Mutational analysis of a minibinder against a HIRAN domain-containing protein

The target is a HIRAN domain-containing protein from Erysipelotrichaceae.

Target sequence: MNYITIVATHQFFGTDIFKVGQILTGVKEPENSYDSEAIKVVTESDVPCGYIANSVHTVAKGCHSAGRIYDSFENRVKMKVLFIVKNVVIAEIL

Starting binder sequence: MTAAEIAMREMDSAIANMATPRRRRELIGIILSLLGELFDEFPPAQQRAVRRYMRRLRRLRRELQ

The predicted pose of the binder on its target:
């Protein structure tokens, strides 16, 4: 099962906007000059709210990195928020 | 409710919603690792409750094996 960590939320709205059970979309961002495996997280209204973690320092132990799941979908993938603790959001790829 | 109590209730709900014992064990592992990493970030007043919750989760994970 694909658990992932949503990070970089400080660059957007922080973690207070996430709710348990919320459906979000991961969108590949191949033009990202810092990470060619970047997957941006957007709300149902396509509002950016974070990124799927892709480094050993940000991926919660037991979760898959963005790079690990990158080739499992074409451009967009749905996820469901499981829980939020401090500044960490854990979600499951659907 | 405290922030820790809200988070622990969300975690319990996520565990309960897993379809199989194997998936529950996996999620408990993720939660225990996260709470260990984040423990010192909780206010001291909440740490006793977090520690008790982690002990309960360790016991549950053993029972699910």
């Amino acid at each position: 099962m694909n658990y992932i960590t949503i990070v970089a939320t400080h660059q957007f709205f922080g973690t207070d906007i996430f709710k348990v059970g919320q459906i979000l979309t991961g969108v590949k961002e191949p033009e990202n000059s810092y990470d060619s495996e970047a997957i941006k997280v957007v709300t149902e209204s396509d509002v950016p709210c974070g990124y799927i973690a892709n480094s050993v320092h940000t991926v919660a132990k037991g979760c898959h990195s963005a790079g690990r799941i990158y080739d499992s979908f074409e451009n967009r993938v749905k996820m469901k928020v499981l829980f939020i603790v401090k500044n960490v959001v854990i979600a499951e790829i659907l | 409710m405290t922030a820790a109590e809200i988070a622990m209730r969300e975690m319990d709900s996520a565990i309960a919603n897993m379809a199989t014992p194997r998936r529950r064990r996996e999620l408990i592992g993720i939660i225990l690792s996260l709470l260990g990493e984040l423990f010192d970030e909780f206010p001291p007043a909440q740490q006793r409750a977090v520690r008790r919750y982690m002990r309960r989760l360790r016991r549950l994970r053993r029972e699910l094996q």

All structures and outcomes reported here are model predictions, and none is an experimental measurement.

The first step makes the Met11Ile variant, which is predicted to bind far worse than the starting design. Met11, in the binder's first helix, packs against target strand residues Phe83 and Val85, whereas the variant cannot be placed reliably on the target. The shorter, β-branched isoleucine may be unable to follow this surface as flexible methionine does. The starting design remains the parent.

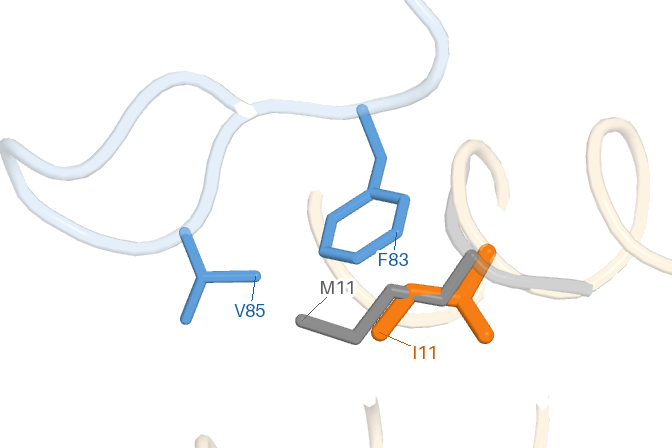
Met11Ile beside target Phe83 and Val85, with the old side chain in gray, the new one in orange and target residues in blue. Dashes in these pictures mark polar contacts in a single prediction; the text follows the consensus of the predictions, so the two can differ.

Step 2 introduces Ala14Val and Arg23Val, and the predicted outcome is a large decline in binding. In the parent, Ala14 of the first helix rests on target Leu82, and Arg23 of the second helix on target Met1. The variant has no well-defined bound position. Valine's low helix propensity could contribute, but the two mutations cannot be separated, and both are dropped.

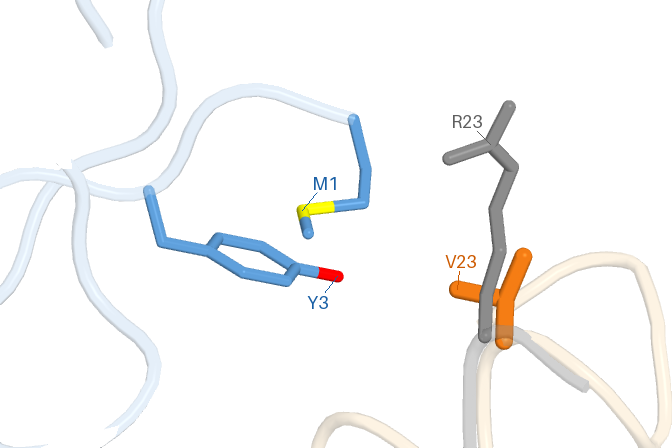
Arg23Val with target Met1 and Tyr3.

In the modelled complex, the Ala3Glu variant of step 3 binds more favorably than the parent. Ala3, early in the first helix, has no lasting target contact, while the longer, negatively charged glutamate reaches target Lys86 and forms a salt bridge. Binder Arg23 also gains a backbone hydrogen bond to target Tyr3. These additions plausibly explain the gain, and the variant becomes the parent.

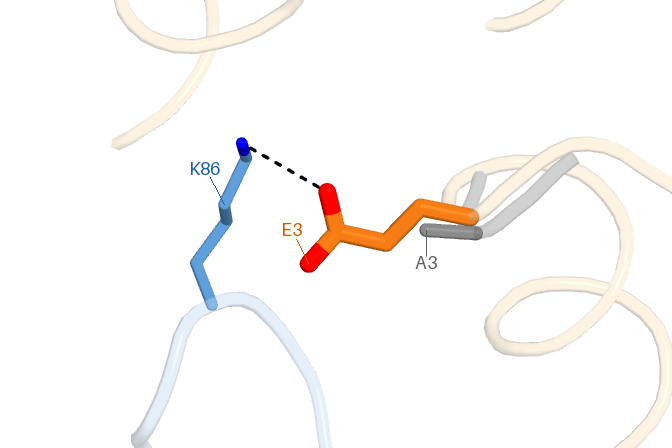
Ala3Glu with target Lys86.

With Leu35Met and Phe42Leu in step 4, affinity is expected to fall sharply. Binder Leu35, in the second helix, only grazes target Val85, and Phe42, in the following loop, lies against target Lys86. No reliable complex emerges for the variant, so its contacts cannot show which mutation is responsible. Neither is kept.

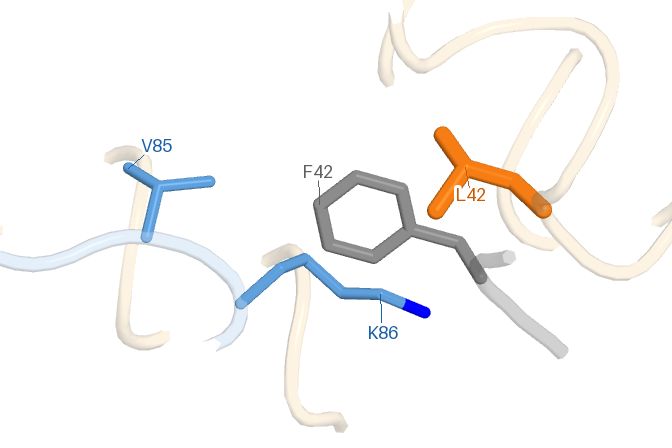
Phe42Leu with target Val85 and Lys86.

Step 5 gives the Met11Phe variant, which is predicted to bind much worse than the parent. The ring still meets target Phe83 and Val85, but binder Ala14 loses target Leu82, Ile30 loses target Cys63, and Arg23 loses its hydrogen bond to target Tyr3. This suggests that a rigid, bulkier residue here displaces both helices. Met11 stays.

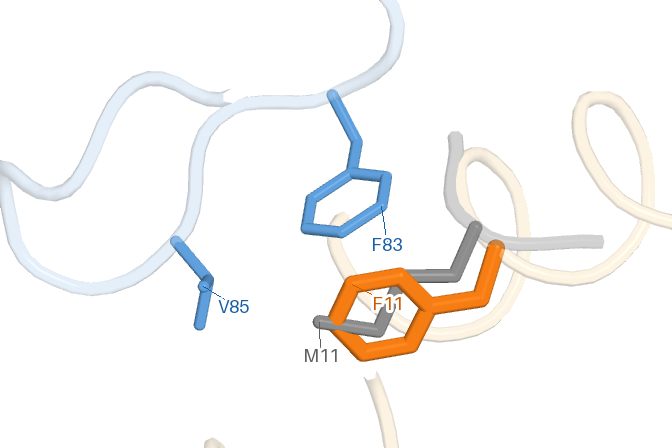
Met11Phe with target Phe83 and Val85.

The mutation in step 6 is Glu26Gln, and computed binding is essentially unchanged. Glu26, in the second helix, brushes target Met1 and Tyr3, while the neutral glutamine settles against Tyr3. Neither the charge nor the closer contact appears to matter much, and the parent is retained.

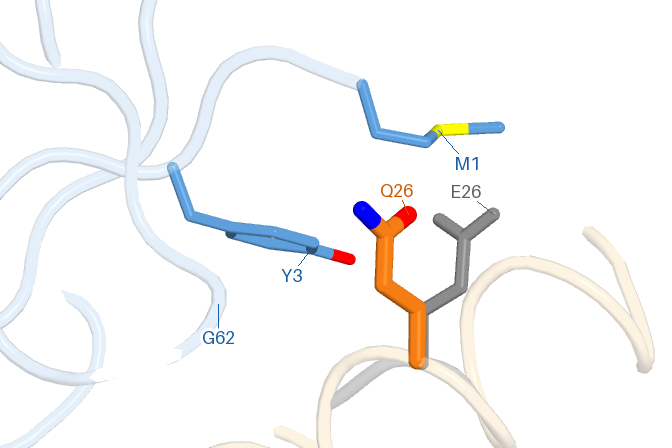
Glu26Gln with target Met1, Tyr3 and Gly62.

Modelled with the target, the step 7 variant carrying Ala7Ser, Glu10Gln and Ser33Asn binds far more favorably than the parent. In the first helix, Ser7 keeps alanine's contact with target Val85 and adds a hydrogen bond to the backbone of target Ile84. Gln10, like the glutamate before it, bonds to that same residue's backbone and contacts target Val20 and Phe83. In the second helix, Asn33 lies against target Lys61, which serine scarcely reached. Polar side chains seem well suited to the target's accessible strand backbone, although no single mutation can be credited. All three are carried forward.

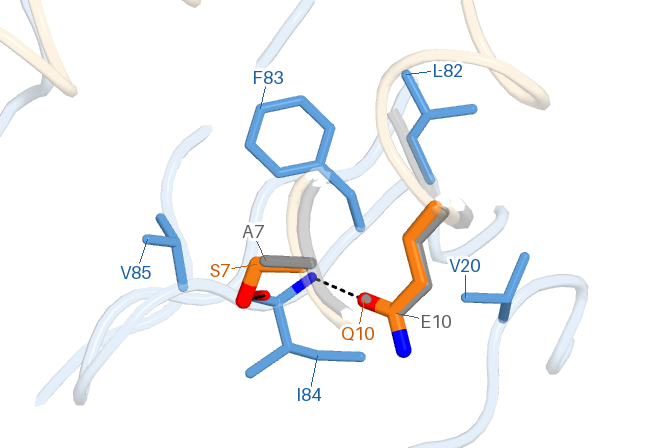
Glu10Gln and Ala7Ser with target Val20, Phe83, Ile84 and Val85.

With Glu3Asp and Ile31Ser in step 8, affinity is expected to stay about level. The shorter Asp3 loses the salt bridge to target Lys86, and Ser31, in the second helix, gives up most of isoleucine's contact with target Phe83. Other contacts may compensate: binder Leu27 now meets target Leu82 and Phe83, and Asn33 hydrogen-bonds to the backbone of target Lys61. The parent is unchanged.

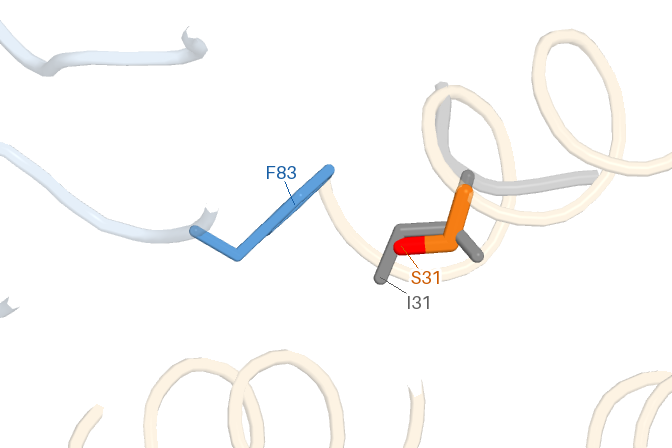
Ile31Ser with target Phe83.

The step 9 variant, with Met18Gln and Arg23Asp, is predicted to bind better than the parent. Met18, in the loop between the first two helices, only skims target Tyr3, Leu82 and Glu92, whereas Gln18 both packs against Tyr3 and hydrogen-bonds to it. Asp23 replaces arginine's packing on target Met1 with a hydrogen bond to that residue's backbone, and its own backbone bonds to target Tyr3. Binder Glu26 and Leu27 gain contacts with target Tyr3 and Leu82, respectively, and Asn33 bonds to the backbone of target Lys61. Together the mutations probably secure the binder near the target's N-terminus, and both enter the parent.

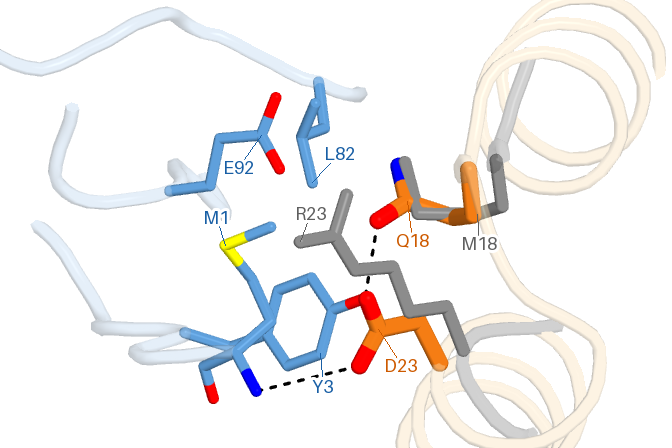
Met18Gln and Arg23Asp with target Met1, Tyr3, Leu82 and Glu92.

Step 10 introduces Met11Asn and Leu27Gln, and the computed result is a steep decline in binding. In the parent, Met11 covers target Phe83 and Val85, and Leu27, in the second helix, covers target Tyr3 and Leu82. The variant finds no dependable binding position, perhaps because amides match these largely nonpolar surfaces poorly. It is discarded.

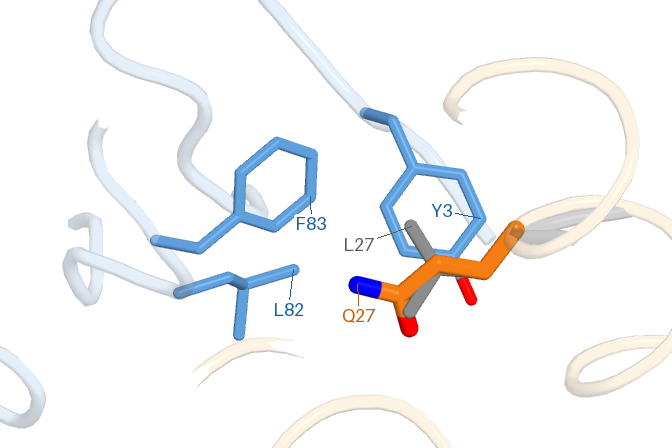
Leu27Gln laid onto the parent's pose, with target Tyr3, Leu82 and Phe83.

In the computed complex, the step 11 variant with Asp23Gly, Ile30Leu and Asn33Trp binds less favorably than the parent. Gly23 loses the hydrogen bonds to target Met1 and Tyr3. Leu30, in the second helix, keeps target Tyr3, Gly62 and Cys63 and adds Ile90, while Trp33 spreads over target Ala60 and Lys61 but forfeits the backbone bond. Binder Glu3 and Leu38 gain contacts, whereas Ala14, Gln18 and Glu26 lose packing. The gains apparently do not repay the losses, and the parent stands.

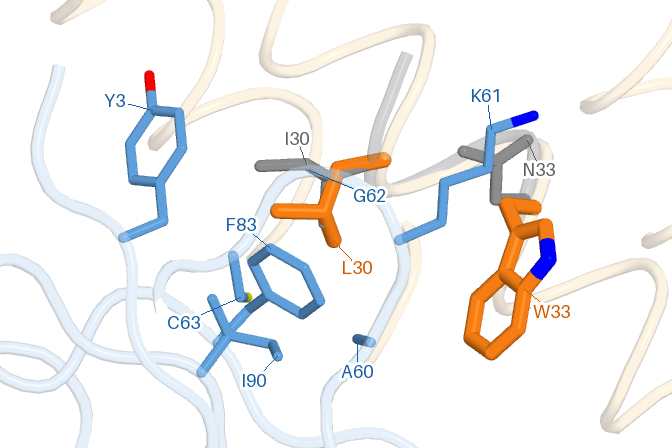
Ile30Leu and Asn33Trp with target Tyr3, Ala60 to Cys63, and Ile90.

Given Gln10Asp, Met11Phe and Ile30Leu in step 12, affinity is expected to decrease. The shorter Asp10 keeps target Val20 but loses Phe83 and the bond to Ile84. Phe11 retains methionine's partners, and Leu30 loses target Cys63. Although binder Glu3 pairs with target Lys86, Ser7 and Ala14 both disengage, suggesting that the first helix sits less closely on the target strand. None of the mutations is kept.

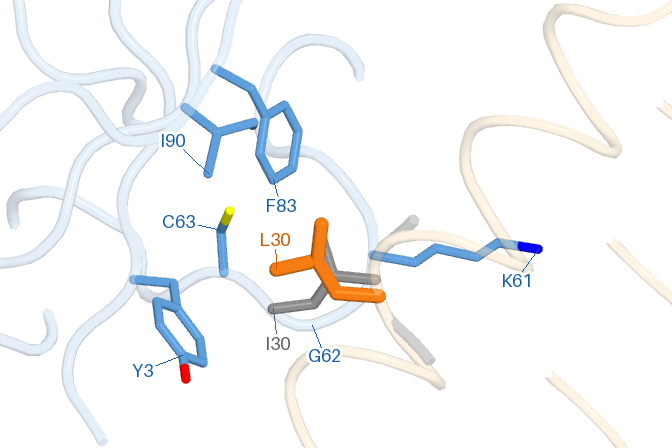
Ile30Leu with target Tyr3, Lys61 to Cys63, Phe83 and Ile90.

The step 13 variant, with Ser7Ile, Met11Phe and Ile31His, is predicted to bind far worse than the parent. Ile7 still touches target Val85 but has no hydroxyl to bond to target Ile84. Binder Phe11 and Phe42 lose target Val85, while His31 stays on target Phe83. Added bulk near Val85 may outweigh new contacts made by binder Glu3 and Leu27. The parent is retained.

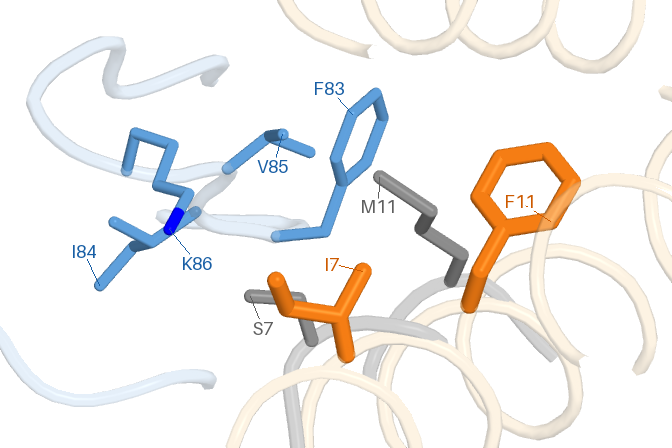
Ser7Ile and Met11Phe with target Phe83 to Lys86.

Step 14 brings in Met11Trp and Asp23Trp, and the outcome is a large drop in predicted binding. Trp11 contacts target Phe83 and Val85, but binder Ser7 loses target Ile84 and Val85, and Gln10 loses target Phe83, as if the large ring pushed its neighbors away. Trp23 keeps the backbone bond to target Tyr3 but trades the bond to target Met1 for packing. Both mutations are dropped.

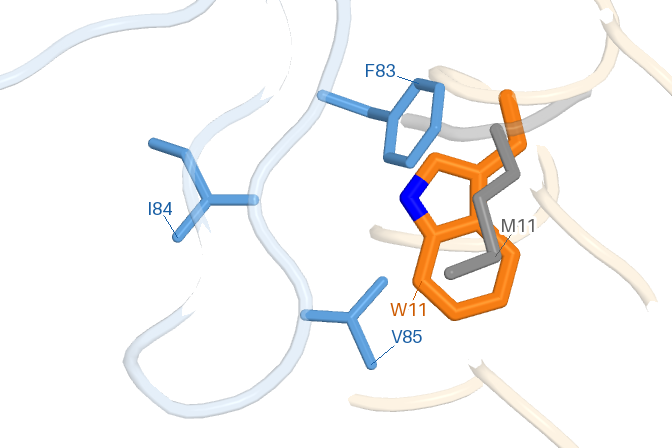
Met11Trp with target Phe83, Ile84 and Val85.

When modelled with the target, the step 15 variant carrying Met11Gln, Leu27Asp and Phe42Leu binds far less favorably than the parent. The original side chains cover target Phe83 and Val85, Tyr3 and Leu82, and Val85 and Lys86, respectively, and the variant has no credible docked arrangement. Placing polar or charged groups on nonpolar surfaces is a likely contributor. The parent is kept.

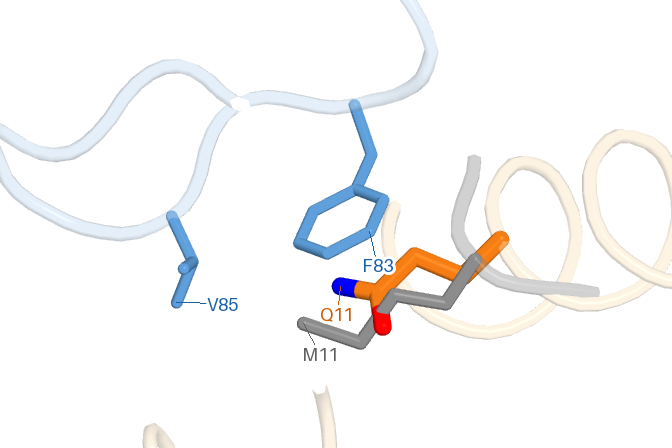
Met11Gln laid onto the parent's pose, with target Phe83 and Val85.

With Glu26Ile and Leu34Val in step 16, affinity is expected to remain about the same. Ile26 lies on target Tyr3 as glutamate does. Leu34, in the second helix, reaches target Ala60, Phe83, Val88 and Ile90, whereas the smaller valine keeps only Val88, which binder Leu38 now also touches. The contacts do not explain why this loss costs so little. The variant is not adopted.

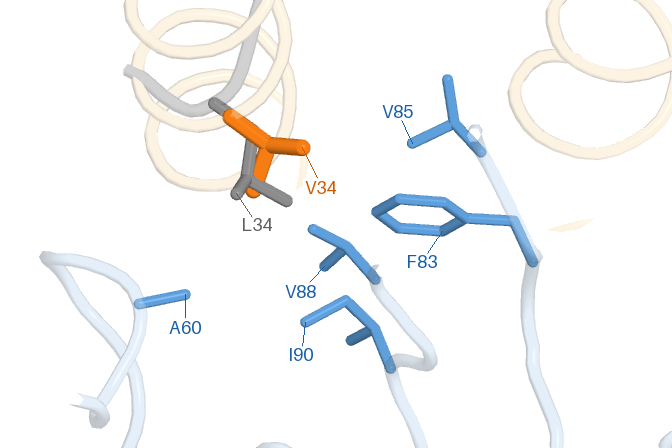
Leu34Val with target Ala60, Phe83, Val85, Val88 and Ile90.

The best design is the one from step 9, which carries Ala3Glu, Ala7Ser, Glu10Gln, Met18Gln, Arg23Asp and Ser33Asn. It is predicted to bind far better than the starting design, with a confidently modelled interface.

Final binder sequence: MTEAEISMRQMDSAIANQATPRDRRELIGIILNLLGELFDEFPPAQQRAVRRYMRRLRRLRRELQ

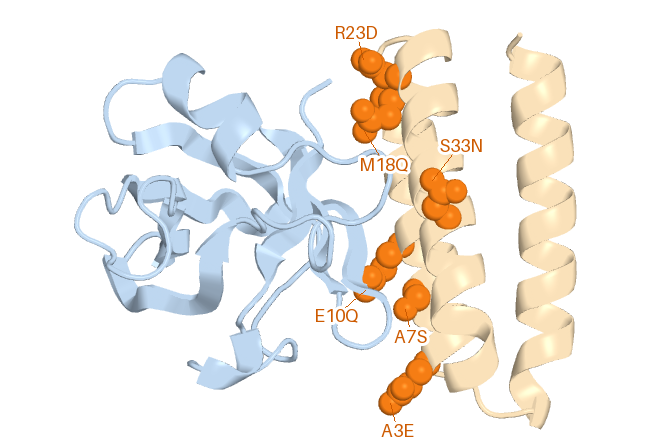
The final complex, with the target in pale blue, the binder in pale orange and the mutated side chains as orange spheres.

The predictions favor a nonpolar center over target Leu82, Phe83 and Val85. Flexible, unbranched Met11 is the clearest requirement in the binder: isoleucine and phenylalanine each fare far worse alone, and every combination that replaces it also loses. Small Ala14, aliphatic Leu27 and aromatic Phe42 appear worth keeping, although they were changed only alongside other residues. Binder Ile30, Ile31, Leu34 and Leu38 complete the packing. Positions 31 and 34 accept smaller residues in the combinations tried, and position 26 tolerates glutamine or isoleucine.

Around this center, the predictions favor modestly sized hydrogen-bonding side chains: binder Ser7 and Gln10 for the backbone of target Ile84, Gln18 and Asp23 for target Tyr3 and Met1, and Asn33 for the backbone of target Lys61. Binder Glu3 helps when introduced, though its salt bridge is not a steady feature of the final interface. The changes to avoid are branching or aromatic bulk at position 11, polar replacements for Met11 and Leu27 together, and swaps that strip these surrounding hydrogen bonds.